# Fitting a nanobody to an SRPBCC family protein

How do you grip a surface that mixes greasy side chains with acids, bases and exposed backbone? That is the problem posed by this site on an SRPBCC family protein from Actinomycetes, where a binder must cover nonpolar patches without stranding the polar groups beside them.

Target sequence: MGDFTASTTVGRDPQSLFDYLSDVGNLPRYFSRMTSAEPGQGEEVHTTARMPDGQEVQADAWFRVDTGAQRIEWGSEGPNDYHGHLDVRPDGGGSEVEVYLHTTRVDDGNQQVEDGLRETLANIKQQVEGGSA

Starting nanobody: ELQLVESGGGLVQAGGSLTVSCAASGFTFSRAASGWSRQAPGKERELVAMITIRGSTSYADTVEGRFTISRDNAKNTLYLQMNSLKPEDTAMYYCVAREYLILLGTVEPEDYWGQGTQVTVSG

A model of the two together, with the target as the first chain:
């Protein structure tokens, strides 16, 4: 069982940042390993992801946006208890982004998941600080 | 509670046909990849057929052209039609459902298995 969290500061106002992150079409631009994302019915998102061996697979999930809390939540159906959230908070003239992930499939300190969290936060920062998002 | 229950196994003569099925409860086949694996005595499990969330199918070389996987989303049931059966197809056949978890640096498969149904091909 593993719980993973990381945060970063982003030089973009919270509202603009949250609007970018909550657009399902933008998920592949920052979610590490995700190669495509399209909204499904209800809260479903139809994604594809690239496995470490290079194989592309279909990985559907539920996806919830809480605009009032500036939180995005996601997870899967099944007994692995997979879920996560992303929070956007004001931080000076910019934002703080925090990402949390939980699952029973890997243990605490799994290096690939930790590296992926840092990569995802770096992608977010690069996508929105490198130009208009 | 998640359960995958196979049925339809039995004894069949070589060259014959058989359909096995897998009913799911606590789980929805339309939201996951699913398939069939088999295990002959003294051998490792072999993935025989898969169907993706969007309906694309794939088969092991040893059964391609003879076996057909299908899914009935309304009945939440997975099927394997086995034609031109050979004695080497004798095995316990297991229903499997597979989710892929995007863990932000890796993608992990999670497999859920049924108890199996025995297929025995004689002759």
């Amino acid at each position: 069982m593993g719980d993973f969290t990381a945060s970063t500061t982003v030089g973009r106002d919270p509202q603009s940042l949250f609007d970018y992150l909550s657009d399902v079409g933008n998920l592949p631009r920052y979610f590490s390993r995700m190669t495509s994302a399209e909204p499904g019915q209800g809260e479903e998102v139809h994604t594809t992801a690239r496995m470490p061996d290079g194989q592309e697979v279909q990985a559907d999930a539920w996806f919830r946006v809480d605009t009032g809390a500036q939180r995005i939540e996601w997870g899967s159906e099944g007994p692995n208890d997979y879920h996560g959230h992303l929070d956007v908070r004001p931080d000076g003239g910019g934002s703080e982004v925090e990402v949390y992930l939980h699952t029973t499939r890997v243990d605490d300190g799994n290096q690939q998941v930790e590296d992926g969290l840092r990569e995802t936060l770096a992608n977010i920062k690069q996508q929105v600080e490198g130009g208009s998002a | 509670e998640l359960q995958l229950v196979e049925s339809g196994g039995g004894l069949v003569q070589a060259g014959g046909s058989l359909t096995v099925s897998c009913a799911a409860s606590g789980f929805t086949f339309s939201r996951a990849a699913s398939g069939w694996s088999r295990q002959a005595p003294g051998k490792e499990r072999e993935l025989v057929a898969m169907i993706t969330i969007r309906g694309s199918t794939s088969y092991a070389d040893t059964v391609e052209g003879r076996f057909t996987i299908s899914r009935d989303n309304a009945k939440n049931t997975l099927y394997l039609q086995m034609n031109s059966l050979k004695p080497e197809d004798t095995a316990m056949y297991y229903c499997v459902a597979r989710e892929y978890l995007i863990l932000l640096g890796t993608v992990e498969p999670e497999d859920y298995w049924g108890q199996g149904t025995q297929v025995t091909v004689s002759g």

Every structure and change in binding here is computed, not measured. Residues are numbered sequentially along each chain, not by an antibody scheme. Edits are always to the binder, and each variant is compared with the reference, the best design so far.

## 1. Leu104Phe

In the binder's CDR3 loop, Leu104 touches target Phe31, Leu101, Gly116 and Leu117. Does Leu104Phe improve or worsen binding? It is predicted to improve it, and becomes the reference.

The ring reaches target Trp74, Val99 and Thr120, giving up the Leu101 contact and a backbone hydrogen bond to Leu117. It probably fills this largely nonpolar pocket more completely.

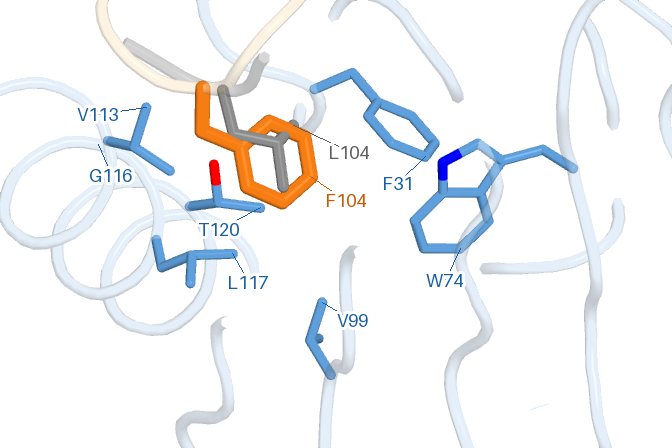
Leu104Phe, with the old side chain gray, the new one orange, and target residues including Phe31, Trp74 and Val99 blue. Throughout, dashed lines are the polar contacts of just the one model drawn; only those that persist from model to model count as bonds in the text.

## 2. Tyr100Pro + Pro109Lys + Glu110Tyr

Binder Tyr100 rests on target Met51 and Val57, while Pro109's backbone and Glu110's charge engage target Arg105. What's the predicted effect of these edits on binding? Negative, and strongly so.

No reliable bound structure emerges. Losing the ring at 100 or reshaping the loop could be responsible, but the edits cannot be separated here.

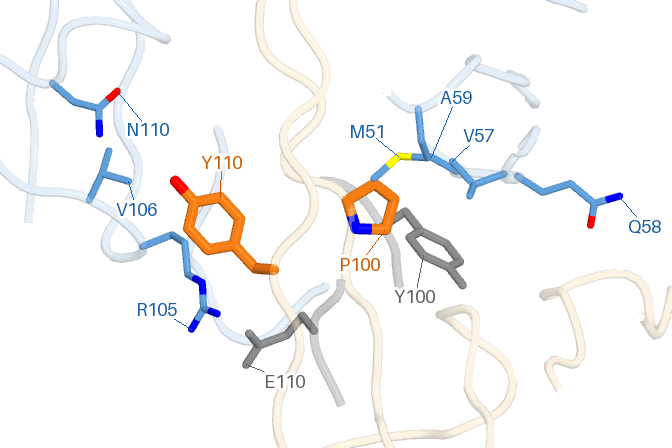
Tyr100Pro and Glu110Tyr with target Met51, Val57 and Arg105.

## 3. Thr106His

Binder Thr106 only grazes target Arg33, Pro52 and Gln112. Would Thr106His make the binder better? Probably not; the prediction looks worse.

Histidine settles against Gln112, but binder Leu103 loses target Val106, and binder Val107 loses target Arg33. The larger side chain may nudge its neighbors out of place.

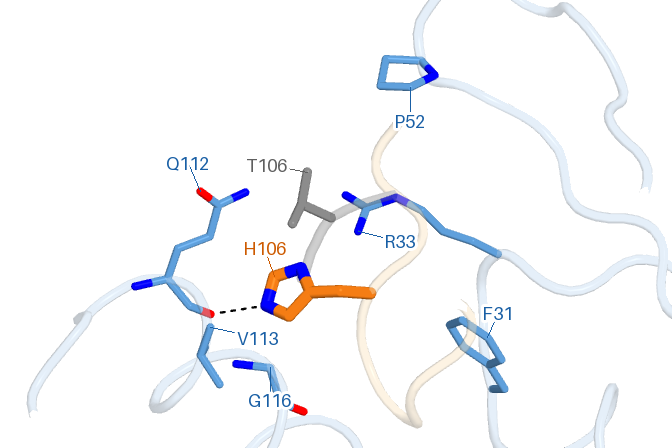
Thr106His with target Arg33, Pro52 and Gln112.

## 4. Tyr100His

Binder Tyr100 lies against target Met51 and Val57. Can you tell whether Tyr100His improves or worsens binding? It worsens predicted binding sharply.

The modelled complex is too uncertain to read. A smaller, more polar ring is probably a poor substitute against these nonpolar side chains.

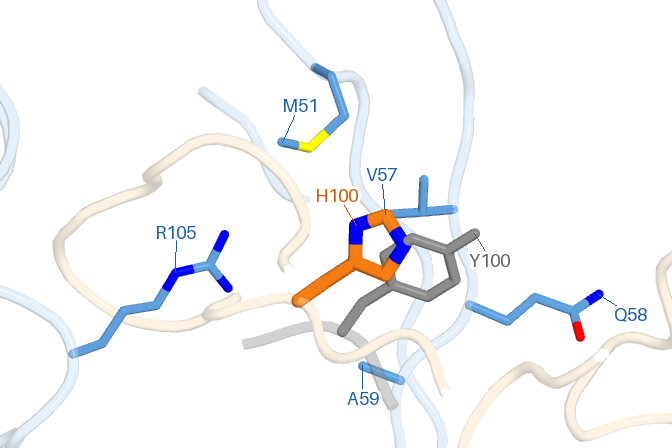
Tyr100His with target Met51 and Val57.

## 5. Ala32Val + Glu99Arg + Leu101Pro

Binder Ala32 has no steady partner, Glu99 skims the target's Ser76–Gly78 stretch, and binder Leu101 meets target Asn80, Tyr82 and Arg105. What effect do these edits have on binding? A large negative one, by prediction.

The binder cannot be placed with confidence. Proline may distort CDR3, or the charge reversal may be unwelcome, but no single edit can be blamed.

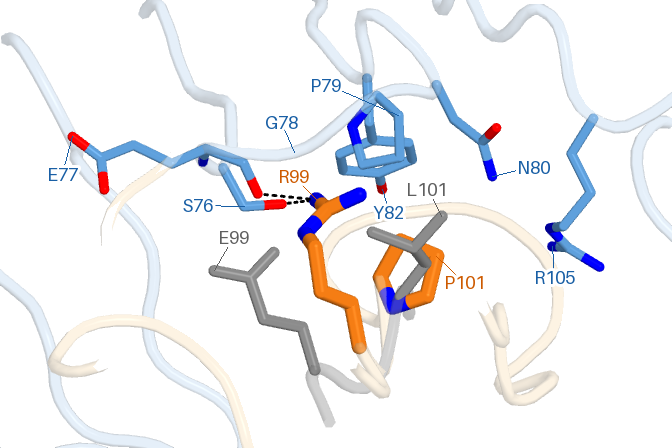
Glu99Arg and Leu101Pro with target Glu77, Asn80 and Tyr82.

## 6. Phe104Ile

Binder Phe104 sits among target Phe31, Trp74, Val99, Gly116, Leu117 and Thr120. Would Phe104Ile make a better binder? Probably not; it is computed to be worse.

Isoleucine touches only target Val113. Binder Glu99 and Leu103 pick up contacts, but others go, including binder Ile102's backbone hydrogen bond to target Tyr82. Greasiness alone seems insufficient without the right reach and shape.

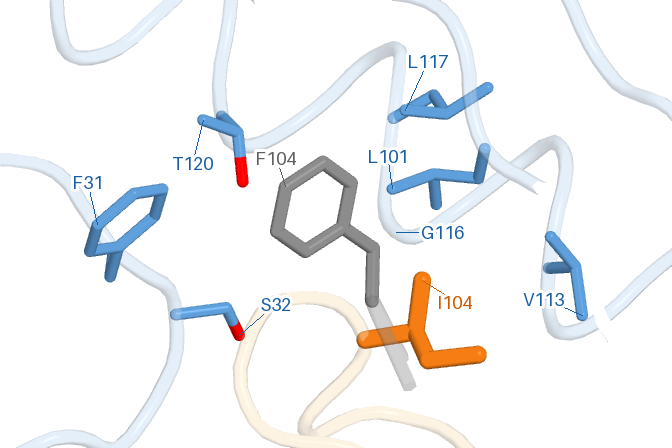
Phe104Ile with target Phe31, Val113 and Leu117.

## 7. Ile53Gly

In CDR2, Ile53 leans on target Gln58 and Asp60, with a backbone hydrogen bond to Gln58. Does Ile53Gly strengthen or weaken binding? It is predicted to weaken it greatly.

No trustworthy arrangement is found. Glycine removes the side chain and likely loosens the loop that meets this target strand.

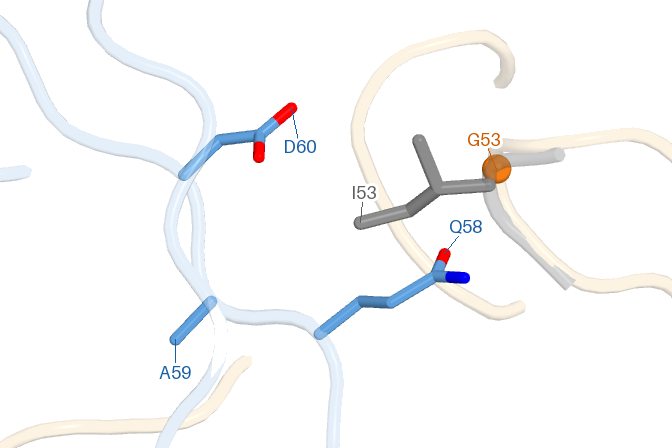
Ile53Gly laid onto the earlier design's pose, with target Gln58, Ala59 and Asp60.

## 8. Val107Ile

Binder Val107 nestles against target Arg33, Ala49 and Met51. What is the expected effect of Val107Ile on binding? Negative.

The new contacts are too uncertain to explain this. Perhaps there is little room for an extra carbon.

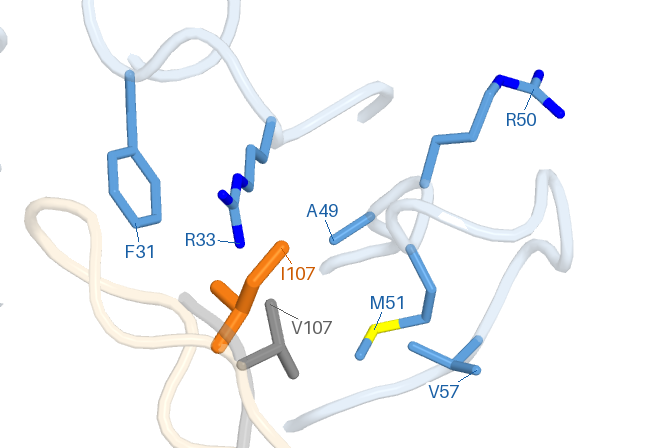
Val107Ile with target Arg33, Ala49 and Met51.

## 9. Ala32Val + Glu108His + Glu110Tyr

Binder Ala32 makes no lasting contact, while Glu108 rests against target Arg105 and Glu110 forms a salt bridge with it. Would these edits make the binder better? Probably, yes, according to the prediction, and all three enter the reference.

Tyr110 lies against target Arg105, His108 hydrogen-bonds to target Gln112, and Val32 brushes target Gly78 and Pro79. In CDR1, Phe27 now meets that same pair, and Thr28 makes a backbone hydrogen bond with target Glu77.

These gains seem to outweigh losing the salt bridge, binder Pro109's hydrogen bond to Arg105 and binder Leu103's contact with target Val106. The credit belongs to the set.

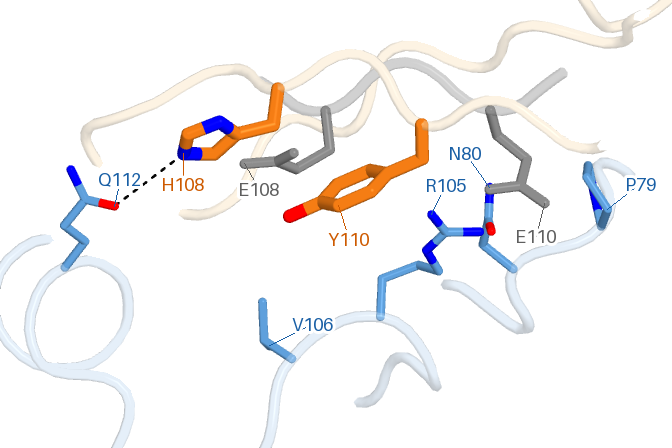
Glu110Tyr and Glu108His with target Arg105 and Gln112.

## 10. Thr52Val + Leu103His + Phe104Pro

Binder Thr52 hardly reaches target Gln58, Leu103 touches target Tyr82 and Val113, and Phe104 fills its pocket. Do these edits improve or worsen binding? They worsen it in the model.

Val52 moves onto Gln58, and His103 trades Val113 for target Thr103. Pro104 falls short of target Trp74, Val99 and Thr120. An emptier pocket is a plausible cause, though the other edits may contribute.

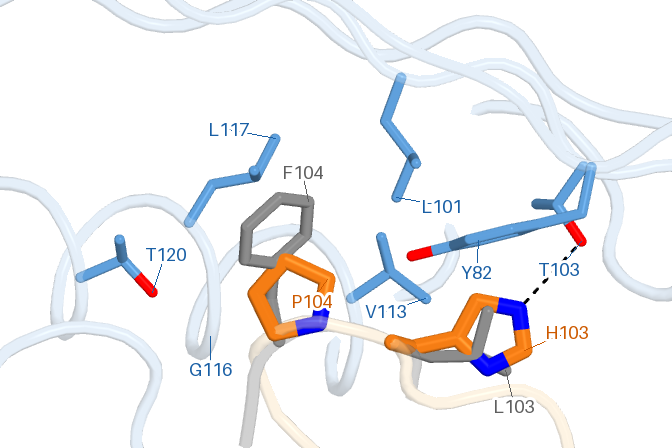
Phe104Pro and Leu103His with target Tyr82, Thr103 and Leu117.

## 11. Ile102Trp

Binder Ile102 contacts target Met34, Ala49 and Ala59, and its backbone bonds to target Tyr82. What's the predicted effect of Ile102Trp? Neutral, so the reference keeps isoleucine.

Tryptophan retains Met34 and Tyr82 and exchanges the alanines for packing and a hydrogen bond with target Thr47, while binder Val107 loses target Arg33. Gains and losses apparently cancel.

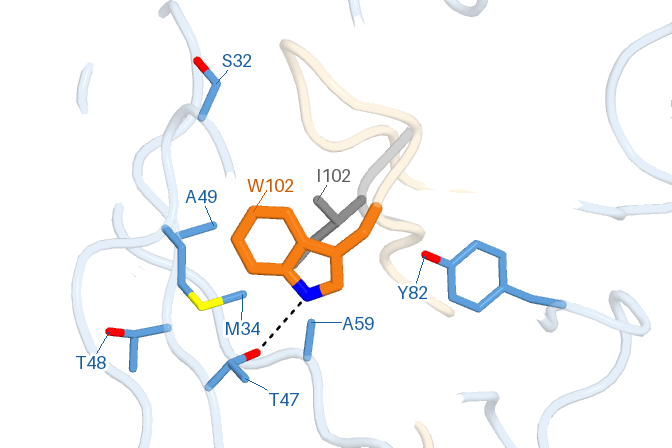
Ile102Trp with target Met34, Thr47 and Tyr82.

## 12. Glu99Asn

Binder Glu99 now hydrogen-bonds to target Ser76 and Asn80 and lies along Gly78 and Pro79. Would Glu99Asn help? Probably not; modelled binding looks worse.

Asparagine bonds to the backbone of target Glu77 instead. Binder Tyr110 gains target Asn80, but CDR1's Phe27 and Thr28 lose their hold on this loop. The shorter side chain probably cannot span the same partners.

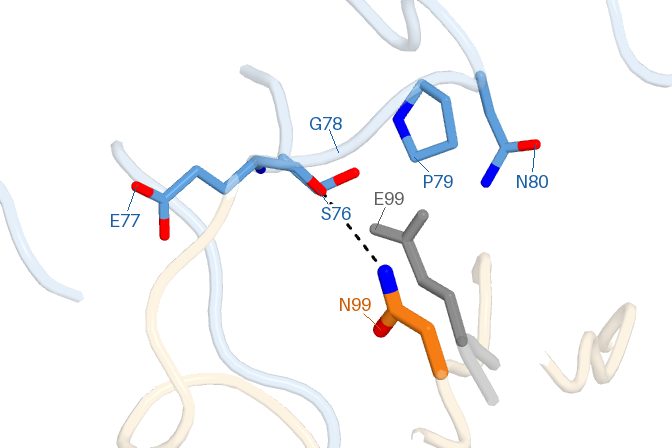
Glu99Asn with the target loop from Ser76 to Asn80.

## 13. Arg54Gly + Phe104Ser + Thr106Leu

Binder Arg54 touches target His46 and Gln58 and pairs with Asp60's charge. Phe104 occupies the pocket, and Thr106 meets target Gln112. Do these edits help or hurt binding? They are predicted to hurt it badly.

No dependable complex results. Removing both a salt bridge and the pocket's ring is likely costly, though each edit's share is unknown.

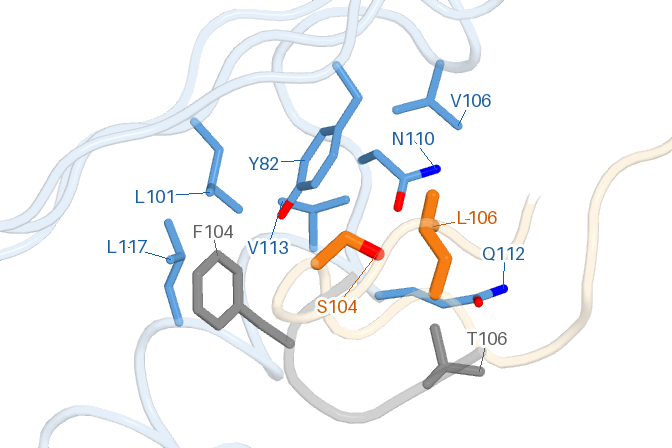
Phe104Ser and Thr106Leu with target Leu101, Gln112 and Leu117.

## 14. Tyr112Phe

Binder Tyr112 makes only glancing contact with target Pro79. What's the computed effect of Tyr112Phe on binding? Positive, and it joins the reference.

Phe112 sits against Pro79, although binder Ile102 loses target Met34. Dropping the hydroxyl may let the aromatic ring settle more closely onto the proline.

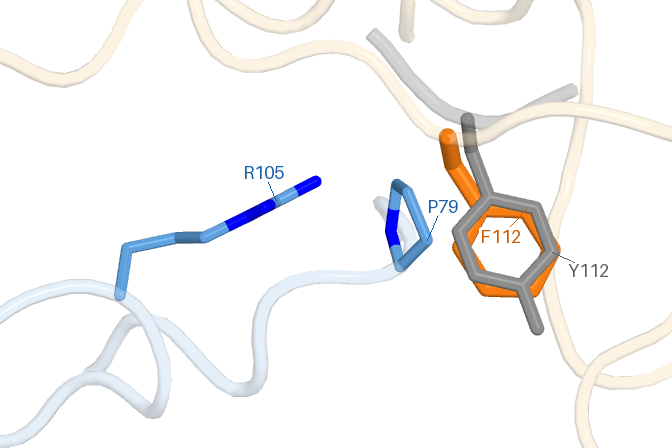
Tyr112Phe with target Pro79 and Arg105.

## 15. Tyr110Asn

Binder Tyr110 rests on target Arg105. Would Tyr110Asn make the binder better? Probably not; it is predicted to be worse.

Asparagine touches target Asn80 and Arg105, and binder Phe104 gains target Trp74. However, binder Leu101 and Asp111 let go of Arg105, and binder Val107 loses target Ala49. Tyrosine's broad face may hold the arginine where other residues can reach it.

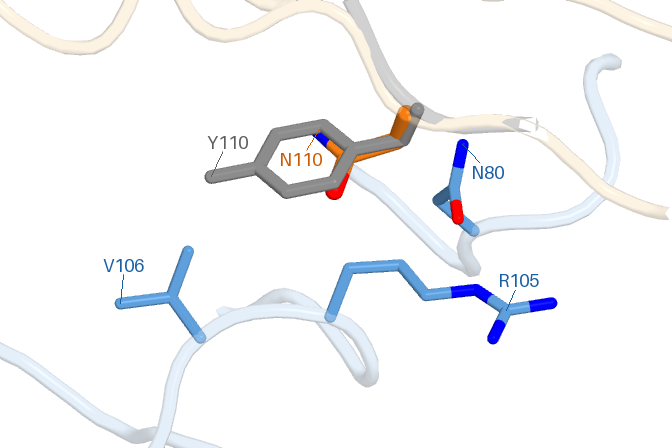
Tyr110Asn with target Asn80, Arg105 and Val106.

## What this target wants

The best design carries Ala32Val + Leu104Phe + Glu108His + Glu110Tyr + Tyr112Phe. It is predicted to bind far better than the start, with moderate confidence in the modelled interface.

Final sequence: ELQLVESGGGLVQAGGSLTVSCAASGFTFSRVASGWSRQAPGKERELVAMITIRGSTSYADTVEGRFTISRDNAKNTLYLQMNSLKPEDTAMYYCVAREYLILFGTVHPYDFWGQGTQVTVSG

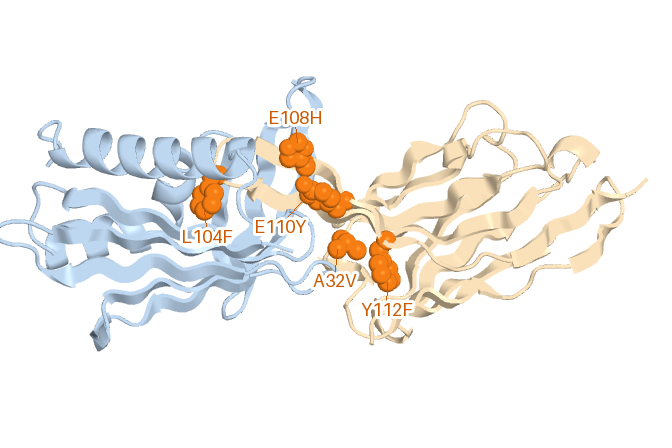
The final complex, with the target pale blue, the binder pale orange and side chains that differ from the start as orange spheres.

The predictions favor a largely nonpolar CDR3 core. At binder position 104, phenylalanine beats leucine and isoleucine in the pocket around target Phe31 and Leu117. Binder Tyr100 and Val107 suit the patch around target Met51, the leucines at 101 and 103 contact target Tyr82, and position 102 accepts isoleucine or tryptophan.

Around that core, they favor binder Glu99 for hydrogen bonds to the target's Ser76–Asn80 loop, Phe112 against target Pro79, and tyrosine over asparagine at 110 against target Arg105. CDR2 holds the target's Gln58–Asp60 stretch through Ile53 and Arg54, although the arginine is never tested alone.

They argue against glycine at binder position 53, histidine at 100 or 106, isoleucine at 107 and asparagine at 99. Several unfavorable edits make new contacts while costing others nearby, so judge each side chain by what happens across the whole interface.